The target was a MoaD/ThiS family protein from Candidatus Cloacimonadota, or possibly one domain of it, and the binder was an 86-residue minibinder. The site comprised an exposed strand edge, the helix beside it and a stretch near the target's N-terminus. All structures and outcomes here were computed rather than measured, so every effect on binding is a prediction.

Target sequence: MNNRIFKAQRIVITYDRTLQLITDRESEECVVSQNTYFFFILASVLETYPEIKKRFPPGILGFTVNGVPPDDDTLLQDGDIVHFSIPTIGNYLIEGQ

Starting binder: ETDVDGATVDASALNGTFVAASLEDGALVVEFDVAPEQVEDPSIPARARVVIDGDRIRVTFRPAGSDDPDDTVPVKPFNFPIRIRR

The predicted pose of the binder on its target:
């Protein structure tokens, strides 16, 4: 009754070169359940890498799903690519570079 | 959270708590304690067992502490990301 077999939904999480200084990897594999919202991935990533919040002001972190900014209701699907980045902004300086 | 076969497995669930991750016959097995509000009878503490085997996922729910594979518990939809960092 409660044994459920379904197709694995596999996504790839990718990081830009700036974030790779913190994550020490270009990408991660992620298996998600059915009906997984993008923001669950965001929360999971920020929990693993608290240095992102320490180094970058709130709101600076960029993210896309398959090259498109997600909204509050974006559900992830098999094969999705979730990309995180820190924009290169000429008026934004990171101390200690 | 747990190193499995040279990869770090970071597992979380919207309505559950990570317990363990391991390999069983080449399949990644991740276990969670299920939050009581996700169990249809919340007086029954439940354990979720997620087996990731190639293109298939099998999810089972048992009473916590049960070794009986046929001893199942009805649970509302259970959501997770399981991240594998190599």
């Amino acid at each position: 009754m409660n044994n459920r077999i379904f197709k694995a939904q596999r996504i790839v999480i990718t990081y830009d070169r700036t974030l790779q200084l913190i994550t020490d990897r270009e990408s991660e594999e992620c298996v998600v359940s059915q009906n997984t919202y993008f923001f669950f991935i965001l929360a999971s990533v920020l929990e693993t890498y608290p240095e992102i919040k320490k180094r970058f002001p709130p709101g600076i972190l960029g993210f896309t799903v398959n090259g498109v900014p997600p909204d509050d209701d974006t559900l992830l699907q098999d094969g999705d690519i979730v990309h995180f980045s820190i924009p290169t902004i000429g008026n934004y300086l990171i101390e200690g570079q | 959270e747990t190193d499995v076969d040279g990869a770090t497995v970071d597992a979380s669930a919207l309505n559950g708590t990570f317990v363990a991750a391991s390999l069983e016959d080449g399949a990644l097995v991740v276990e969670f304690d299920v939050a009581p509000e996700q169990v249809e009878d919340p007086s029954i503490p439940a354990r979720a067992r997620v087996v990731i085997d190639g293109d298939r996922i099998r999810v089972t729910f048992r009473p916590a502490g049960s070794d009986d594979p046929d001893d199942t518990v009805p649970v509302k939809p259970f959501n997770f990301p399981i991240r594998i960092r190599r």

In the starting model, binder residues 80 to 84 paired backbone to backbone with the target strand running from E29 to S33. Binder residues 57 to 60 lay along the target's N-terminal stretch. Each mutant was compared with the parent sequence, meaning the best design so far, and its swaps were discarded unless it became the new parent.

The first mutant combined E1Q and L14E. Binder E1 had no steady target contact, while L14 rested against target F40. The binder bearing these swaps was predicted to engage the target more tightly, and it became the parent sequence. Q1 made no steady contact either, and E14 still lay against F40. Binder N79 gained packing with target N35, and binder F80 a backbone hydrogen bond to T36, but the contacts did not reveal which swap helped.

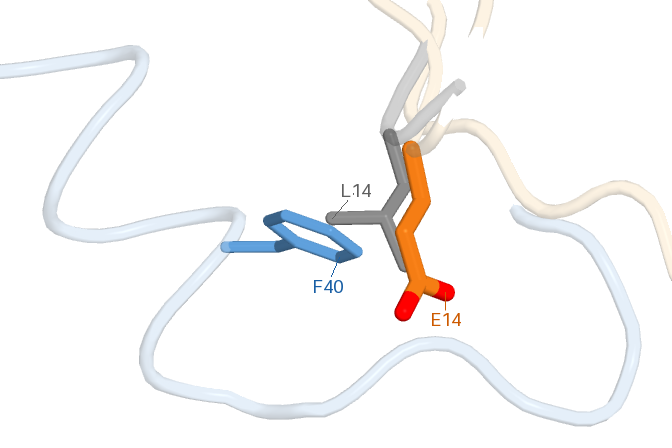
L14E beside target F40, with the old side chain gray, the new one orange and target residues blue. Here and below, any dashes link polar atoms that lie close in one sampled model; a bond that most other predictions lack is treated as absent in the text.

P81L and I84L changed the pairing strand, where P81 touched target I41 and I84 made backbone hydrogen bonds with E29. On this prediction, the swaps would make binding much stronger, and both were carried into the new parent sequence. L81 reached target C30, F40 and I41, while L84 added packing against E29. The binder shifted, bringing its I57 against target R10 and its F61 against F6. Leucine probably filled the hydrophobic space between strand and helix better than proline, though neither swap was tested alone.

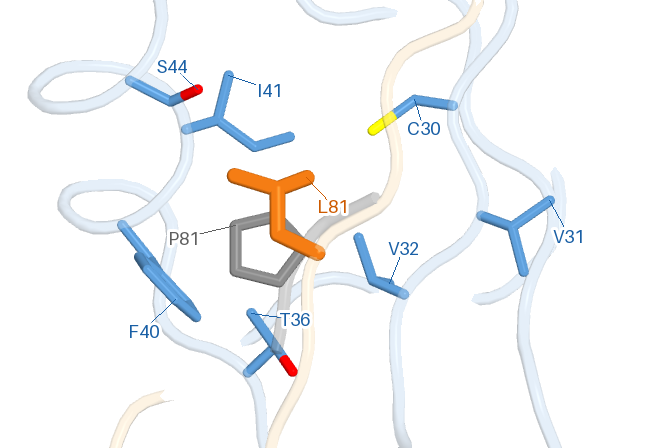
P81L among target C30, F40, I41 and neighboring residues.

Next came K76M and L84S. Binder K76 only grazed target F6, whereas L84 both paired with and leaned on E29. Modeling suggested that the binder lost much affinity. M76 merely brushed target R4, and S84 kept the backbone pairing but lost the packing. Serine may have been too small to cover the aliphatic part of E29.

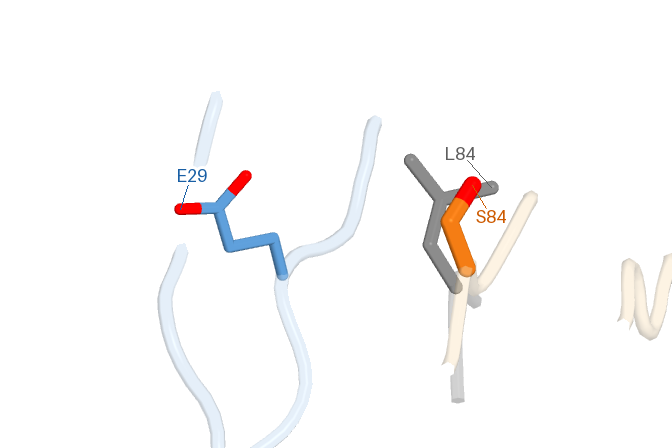
L84S beside target E29.

R85T and R86Q altered the binder's tail. R85 lay against target R25, E28 and T48, and the R86 backbone hydrogen-bonded to R25. This mutant was predicted to bind less tightly than the parent sequence. T85 replaced a like-charge encounter with a hydrogen bond to R25 but no longer reached T48, and Q86 lost the backbone bond. Those losses may have outweighed any relief from repulsion.

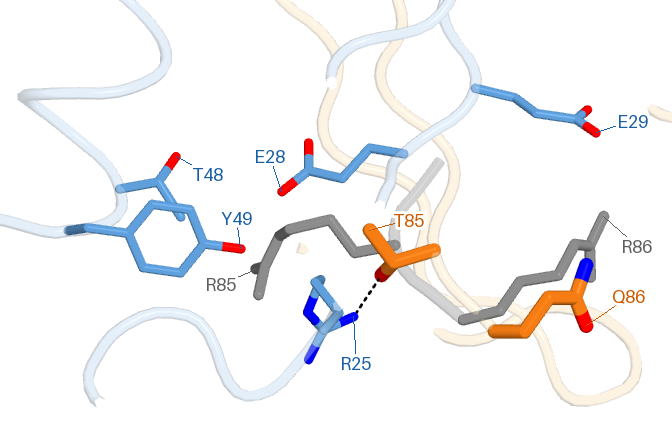
R85T and R86Q near target R25, E28 and T48.

A13Y was paired with F80I. Binder A13 skimmed target F40, while F80 covered V31, V32 and S33. The prediction was for much weaker binding. Y13 found no steady contact, and I80 kept its backbone bonds to S33 but lost the packing. A short, branched side chain probably could not replace the broad ring.

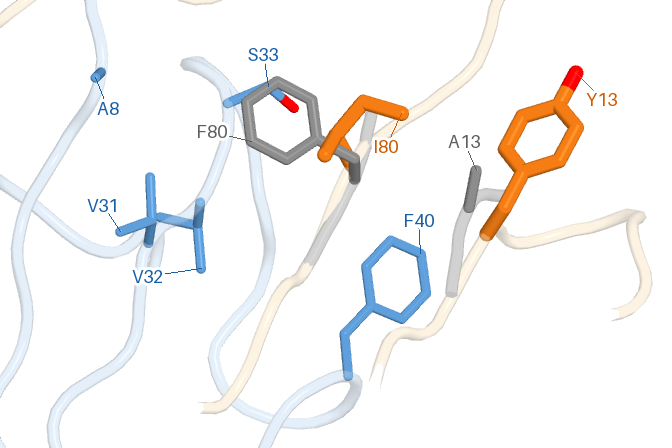
F80I and A13Y with target V31, V32, S33 and F40.

F18L and V39L changed binder residues that had no steady target contact. In the model, the binder lost affinity. Neither leucine reached the target, so the contacts did not explain the result, although an effect on the binder's own fold was possible.

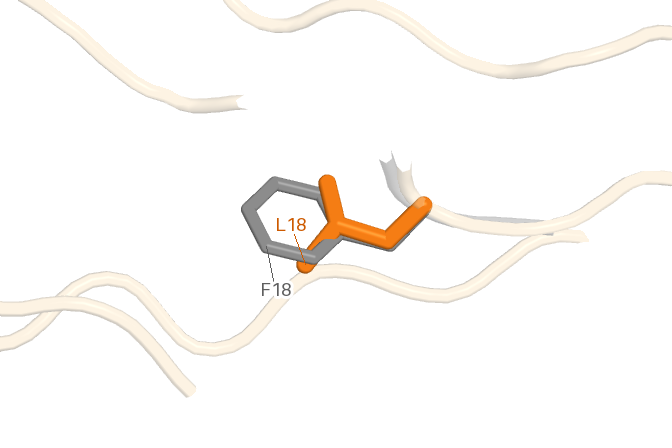
F18L, with no target residue close enough to draw.

Another mutant joined V59R with R83A. Binder V59 touched target F6. R83 formed a salt bridge with target E28, hydrogen-bonded to S44 and T48, and lay against I13, C30, S44 and V45. This binder was expected to hold the target far less tightly. The pose shifted, A83 made only glancing contacts, and R59 gained backbone pairing with target R4 while placing like charges together. Both the lost network and the repulsion could have contributed.

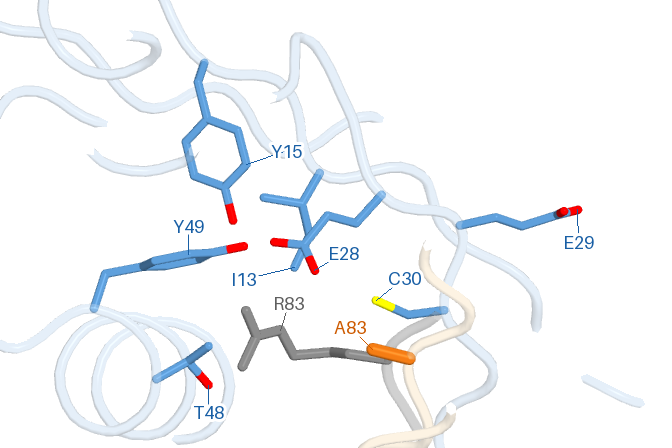
R83A near target I13, E28, C30 and T48.

R56K and F78L replaced lightly engaged residues, with binder R56 grazing target R10 and F78 grazing F6 and S33. On this prediction, the pair would weaken binding. K56 settled against target I5, L78 brushed only S33, and binder I57 lost its contact with R10. The swaps may have acted indirectly, by changing how their neighbors sat.

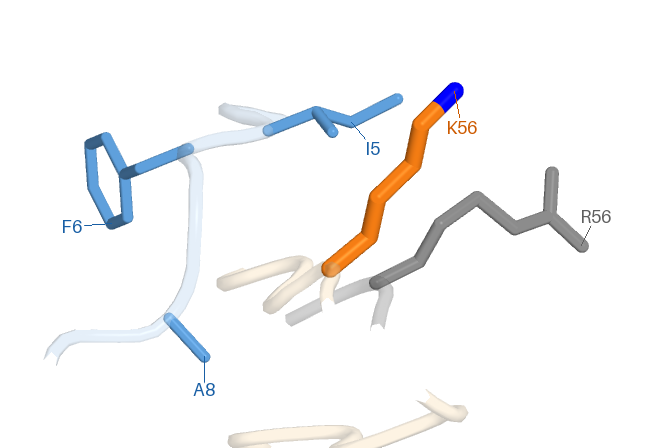
R56K near target I5, F6 and A8, with the old binder laid onto the new pose.

In the mutant with P77V and F80L, the replaced proline had lightly touched target F6, and the phenylalanine had covered V31 to S33. Modeling suggested a drop in affinity. V77 made no steady contact, while L80 kept the backbone bonds and touched target F6, V31 and V32 but no longer packed against S33. Leucine seemed only a partial substitute for the ring, though losing the proline's rigidity may also have mattered.

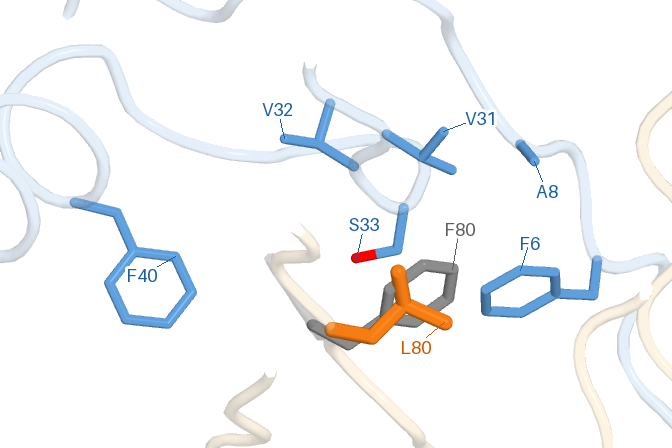
F80L among target F6, V31, V32 and S33.

I57W came with R83I. Binder I57 nestled against target A8, R10 and V31, and R83 bridged the target's strand and helix. The binder bearing both was predicted to engage far less tightly. In a shifted pose, W57 traded packing on R10 and V31 for F6 and S33, while I83 packed only against E28 and C30. Isoleucine could supply neither the salt bridge nor the side-chain hydrogen bonds, a likely part of the cost.

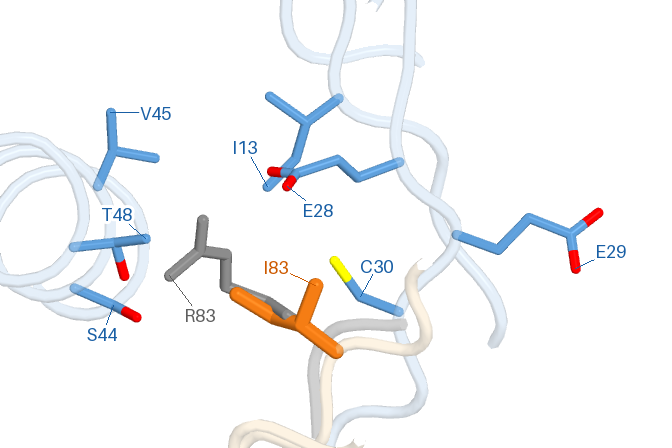
R83I near target E28, C30, S44 and T48.

I57Y and R85Y put tyrosines in place of residues touching target A8, R10 and V31, and R25, E28 and T48, respectively. Binding was computed to be much weaker. Y57 kept the isoleucine's partners and added backbone pairing with A8, but Y85 lost T48, and binder R83 stopped packing against S44. The rings may have fitted poorly, although these modest contact changes did not account for so large a drop.

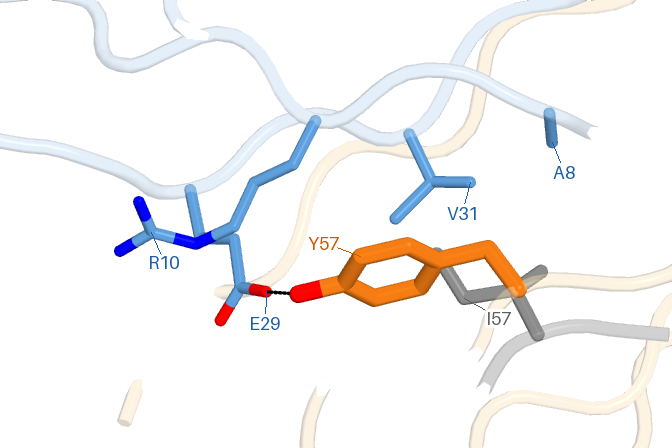
I57Y beside target A8, R10 and V31.

I57S and V59D changed the binder residues lying against target A8, R10 and V31 and against F6. Modeling suggested that the binder lost affinity. Both new residues gained backbone pairing, and D59 still touched F6, but S57 packed only against A8 and binder F61 left F6. Polar side chains probably suited this largely nonpolar patch less well.

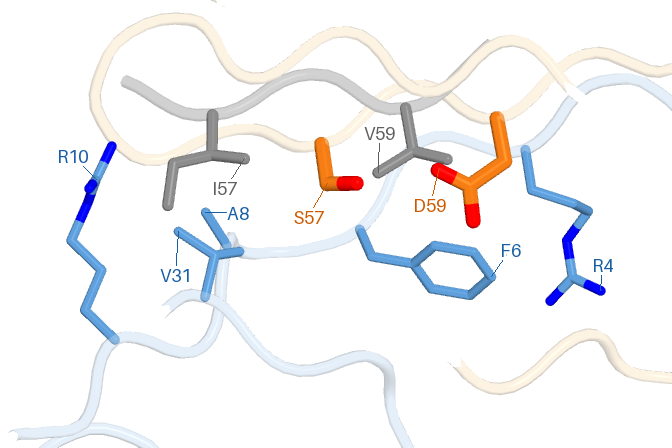
I57S and V59D near target R4, F6, A8, R10 and V31.

I44V and I57V each removed a methyl group. Binder I44 had no steady contact, while I57 touched target A8, R10 and V31. This mutant was predicted to bind less tightly than the parent sequence. V44 stayed clear of the target, and V57 lay against F6 and A8 but lost R10 and V31. Binder F80 also lost V31 and V32, so a small trim may have loosened packing nearby.

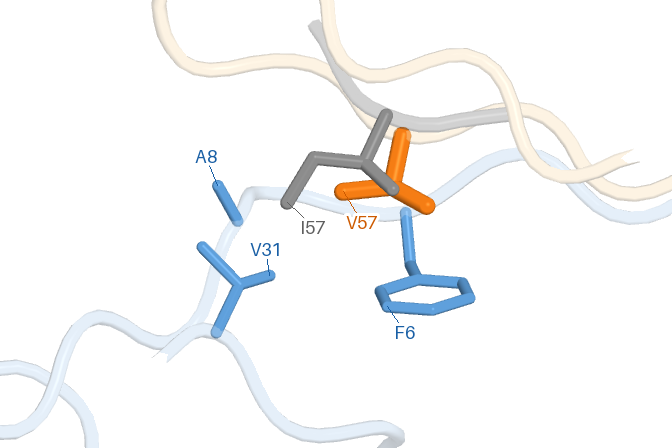
I57V near target F6, A8 and V31, with the old binder laid onto the new pose.

S12G was combined with R83N. Binder S12 skimmed target F40, and R83 linked E28 to the helix. On this prediction, the swaps would make binding weaker. G12 had no steady contact, while N83 hydrogen-bonded to E28 and touched C30. Asparagine apparently preserved some polar contact but lacked arginine's charge and reach.

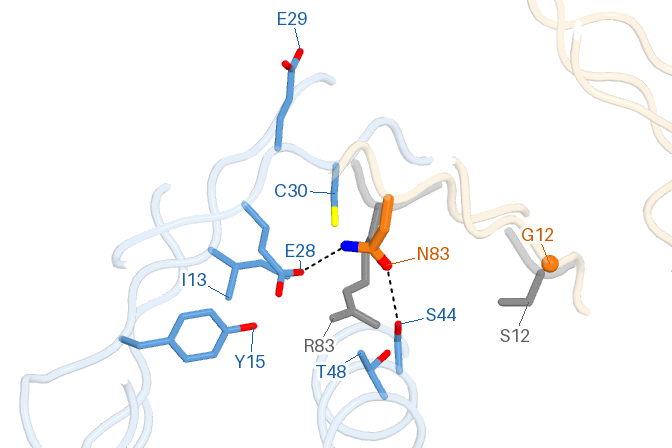
R83N and S12G with target E28, C30, S44 and T48.

N79S and R83T followed. Binder N79 hydrogen-bonded to the backbone of target N35, and R83 held its network around E28, S44 and T48. The modeled binder lost affinity. Its pose shifted, S79 lost the hydrogen bond, and T83 packed only against E28 and C30. Both side chains were probably too short to maintain the original bonds.

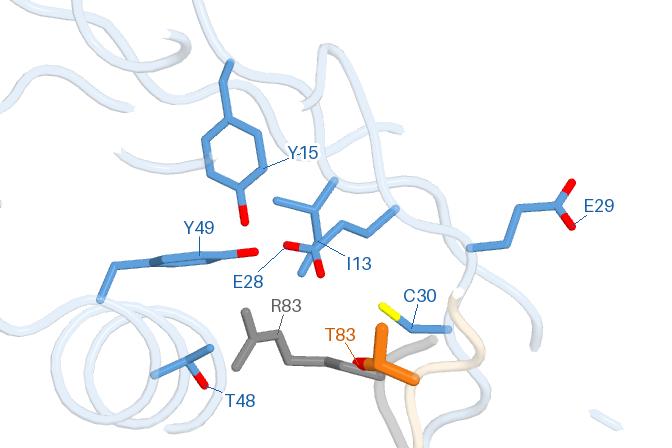
R83T near target E28, C30 and T48.

F80Y and L84G changed both ends of the pairing strand, where F80 covered target V31 to S33 and L84 leaned on E29. The resulting binder was predicted to engage far less tightly. Backbone pairing survived, but Y80 packed only against S33, and G84 lost its packing. The added hydroxyl may have displaced the ring, while glycine probably made the strand more flexible.

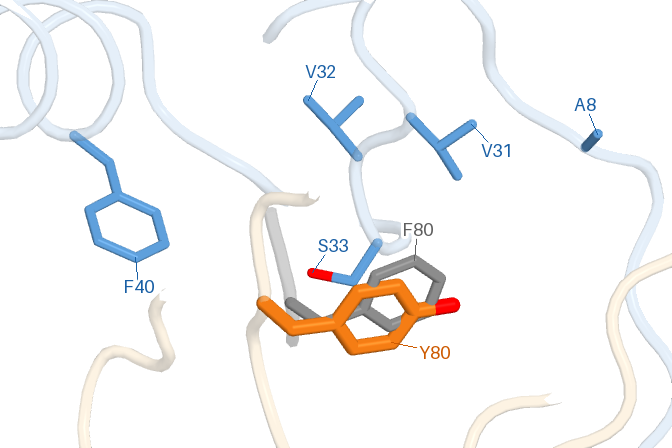
F80Y beside target V31, V32 and S33.

L84G was also tried with R85M. In the parent sequence, L84 paired with target E29, and R85 lay against R25, E28 and T48. These swaps were expected to make binding much weaker. G84 lost even its backbone pairing, and M85 had no steady contact, suggesting that the end of the strand had frayed.

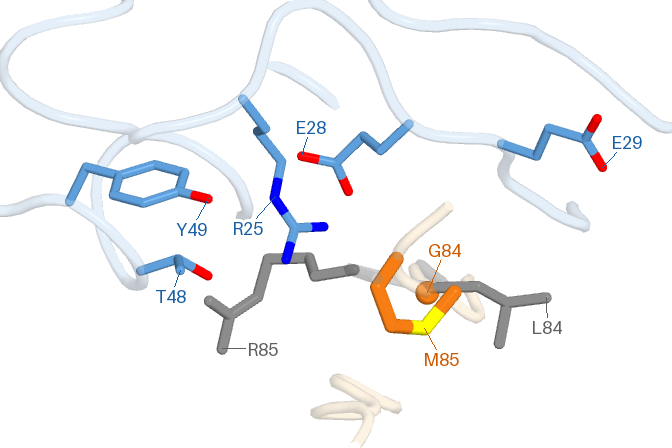
R85M and L84G near target R25, E28, E29 and T48.

F78S and N79H altered the loop before that strand. F78 brushed target F6 and S33, and N79 bonded to the N35 backbone. Modeling suggested a large loss of affinity. H79 kept the bond, S78 brushed only S33, and binder I57 lost target R10. These changes explained little, though F78 may have supported the loop, since the mutant containing F78L had also fared worse.

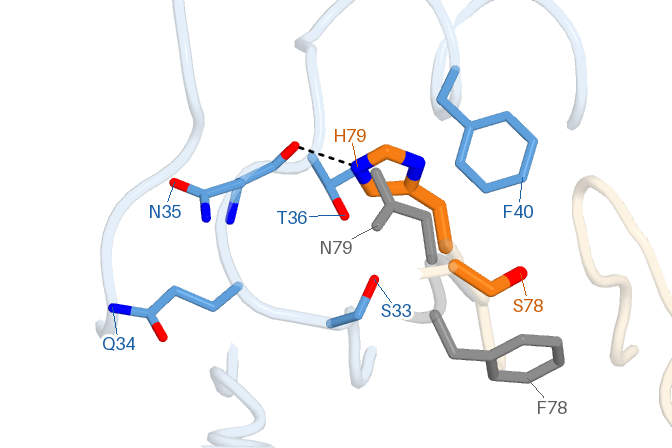
N79H and F78S near target S33, Q34 and N35.

D55E and N79K replaced a binder residue grazing target R10 and the one bonded to the N35 backbone. This binder was predicted to engage about as tightly as the parent sequence, which was retained. E55 still grazed R10, and K79 kept the bond while adding packing against N35. Both loop positions seemed to tolerate these longer polar side chains.

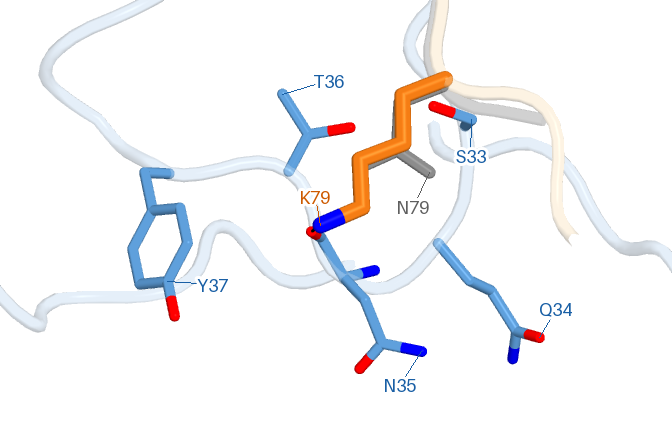
N79K near target S33, Q34 and N35.

The best design overall was the second mutant, carrying E1Q, L14E, P81L and I84L. It had a confidently modeled interface and was predicted to bind far better than the starting binder.

Final binder: QTDVDGATVDASAENGTFVAASLEDGALVVEFDVAPEQVEDPSIPARARVVIDGDRIRVTFRPAGSDDPDDTVPVKPFNFLIRLRR

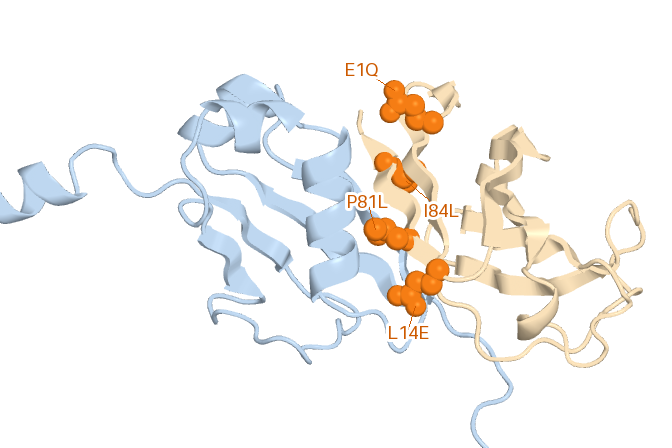
The final complex, with the target pale blue, the binder pale orange and side chains differing from the start as orange spheres.

Because swaps came in pairs, the preferences at single positions remained inferences. The predictions favored a binder strand paired with target E29 to S33, with phenylalanine at binder position 80 covering V31 to S33, leucine at 81 reaching C30, F40 and I41, and leucine at 84 against E29. They favored arginine at 83, long and charged enough to join target E28 to S44 and T48, and every mutant replacing it fared worse. The binder's tail did best with R85 and R86, despite the nearby target R25.

On the other flank, the models favored isoleucine at binder position 57 against target A8, R10 and V31, with nonpolar V59 and F61 against F6. Binder positions 55 and 79 allowed some polar variation. The changes to avoid, on these predictions, were serine or glycine at 84, shorter uncharged residues at 83, a different size at 57, and replacing the phenylalanines at 78 and 80.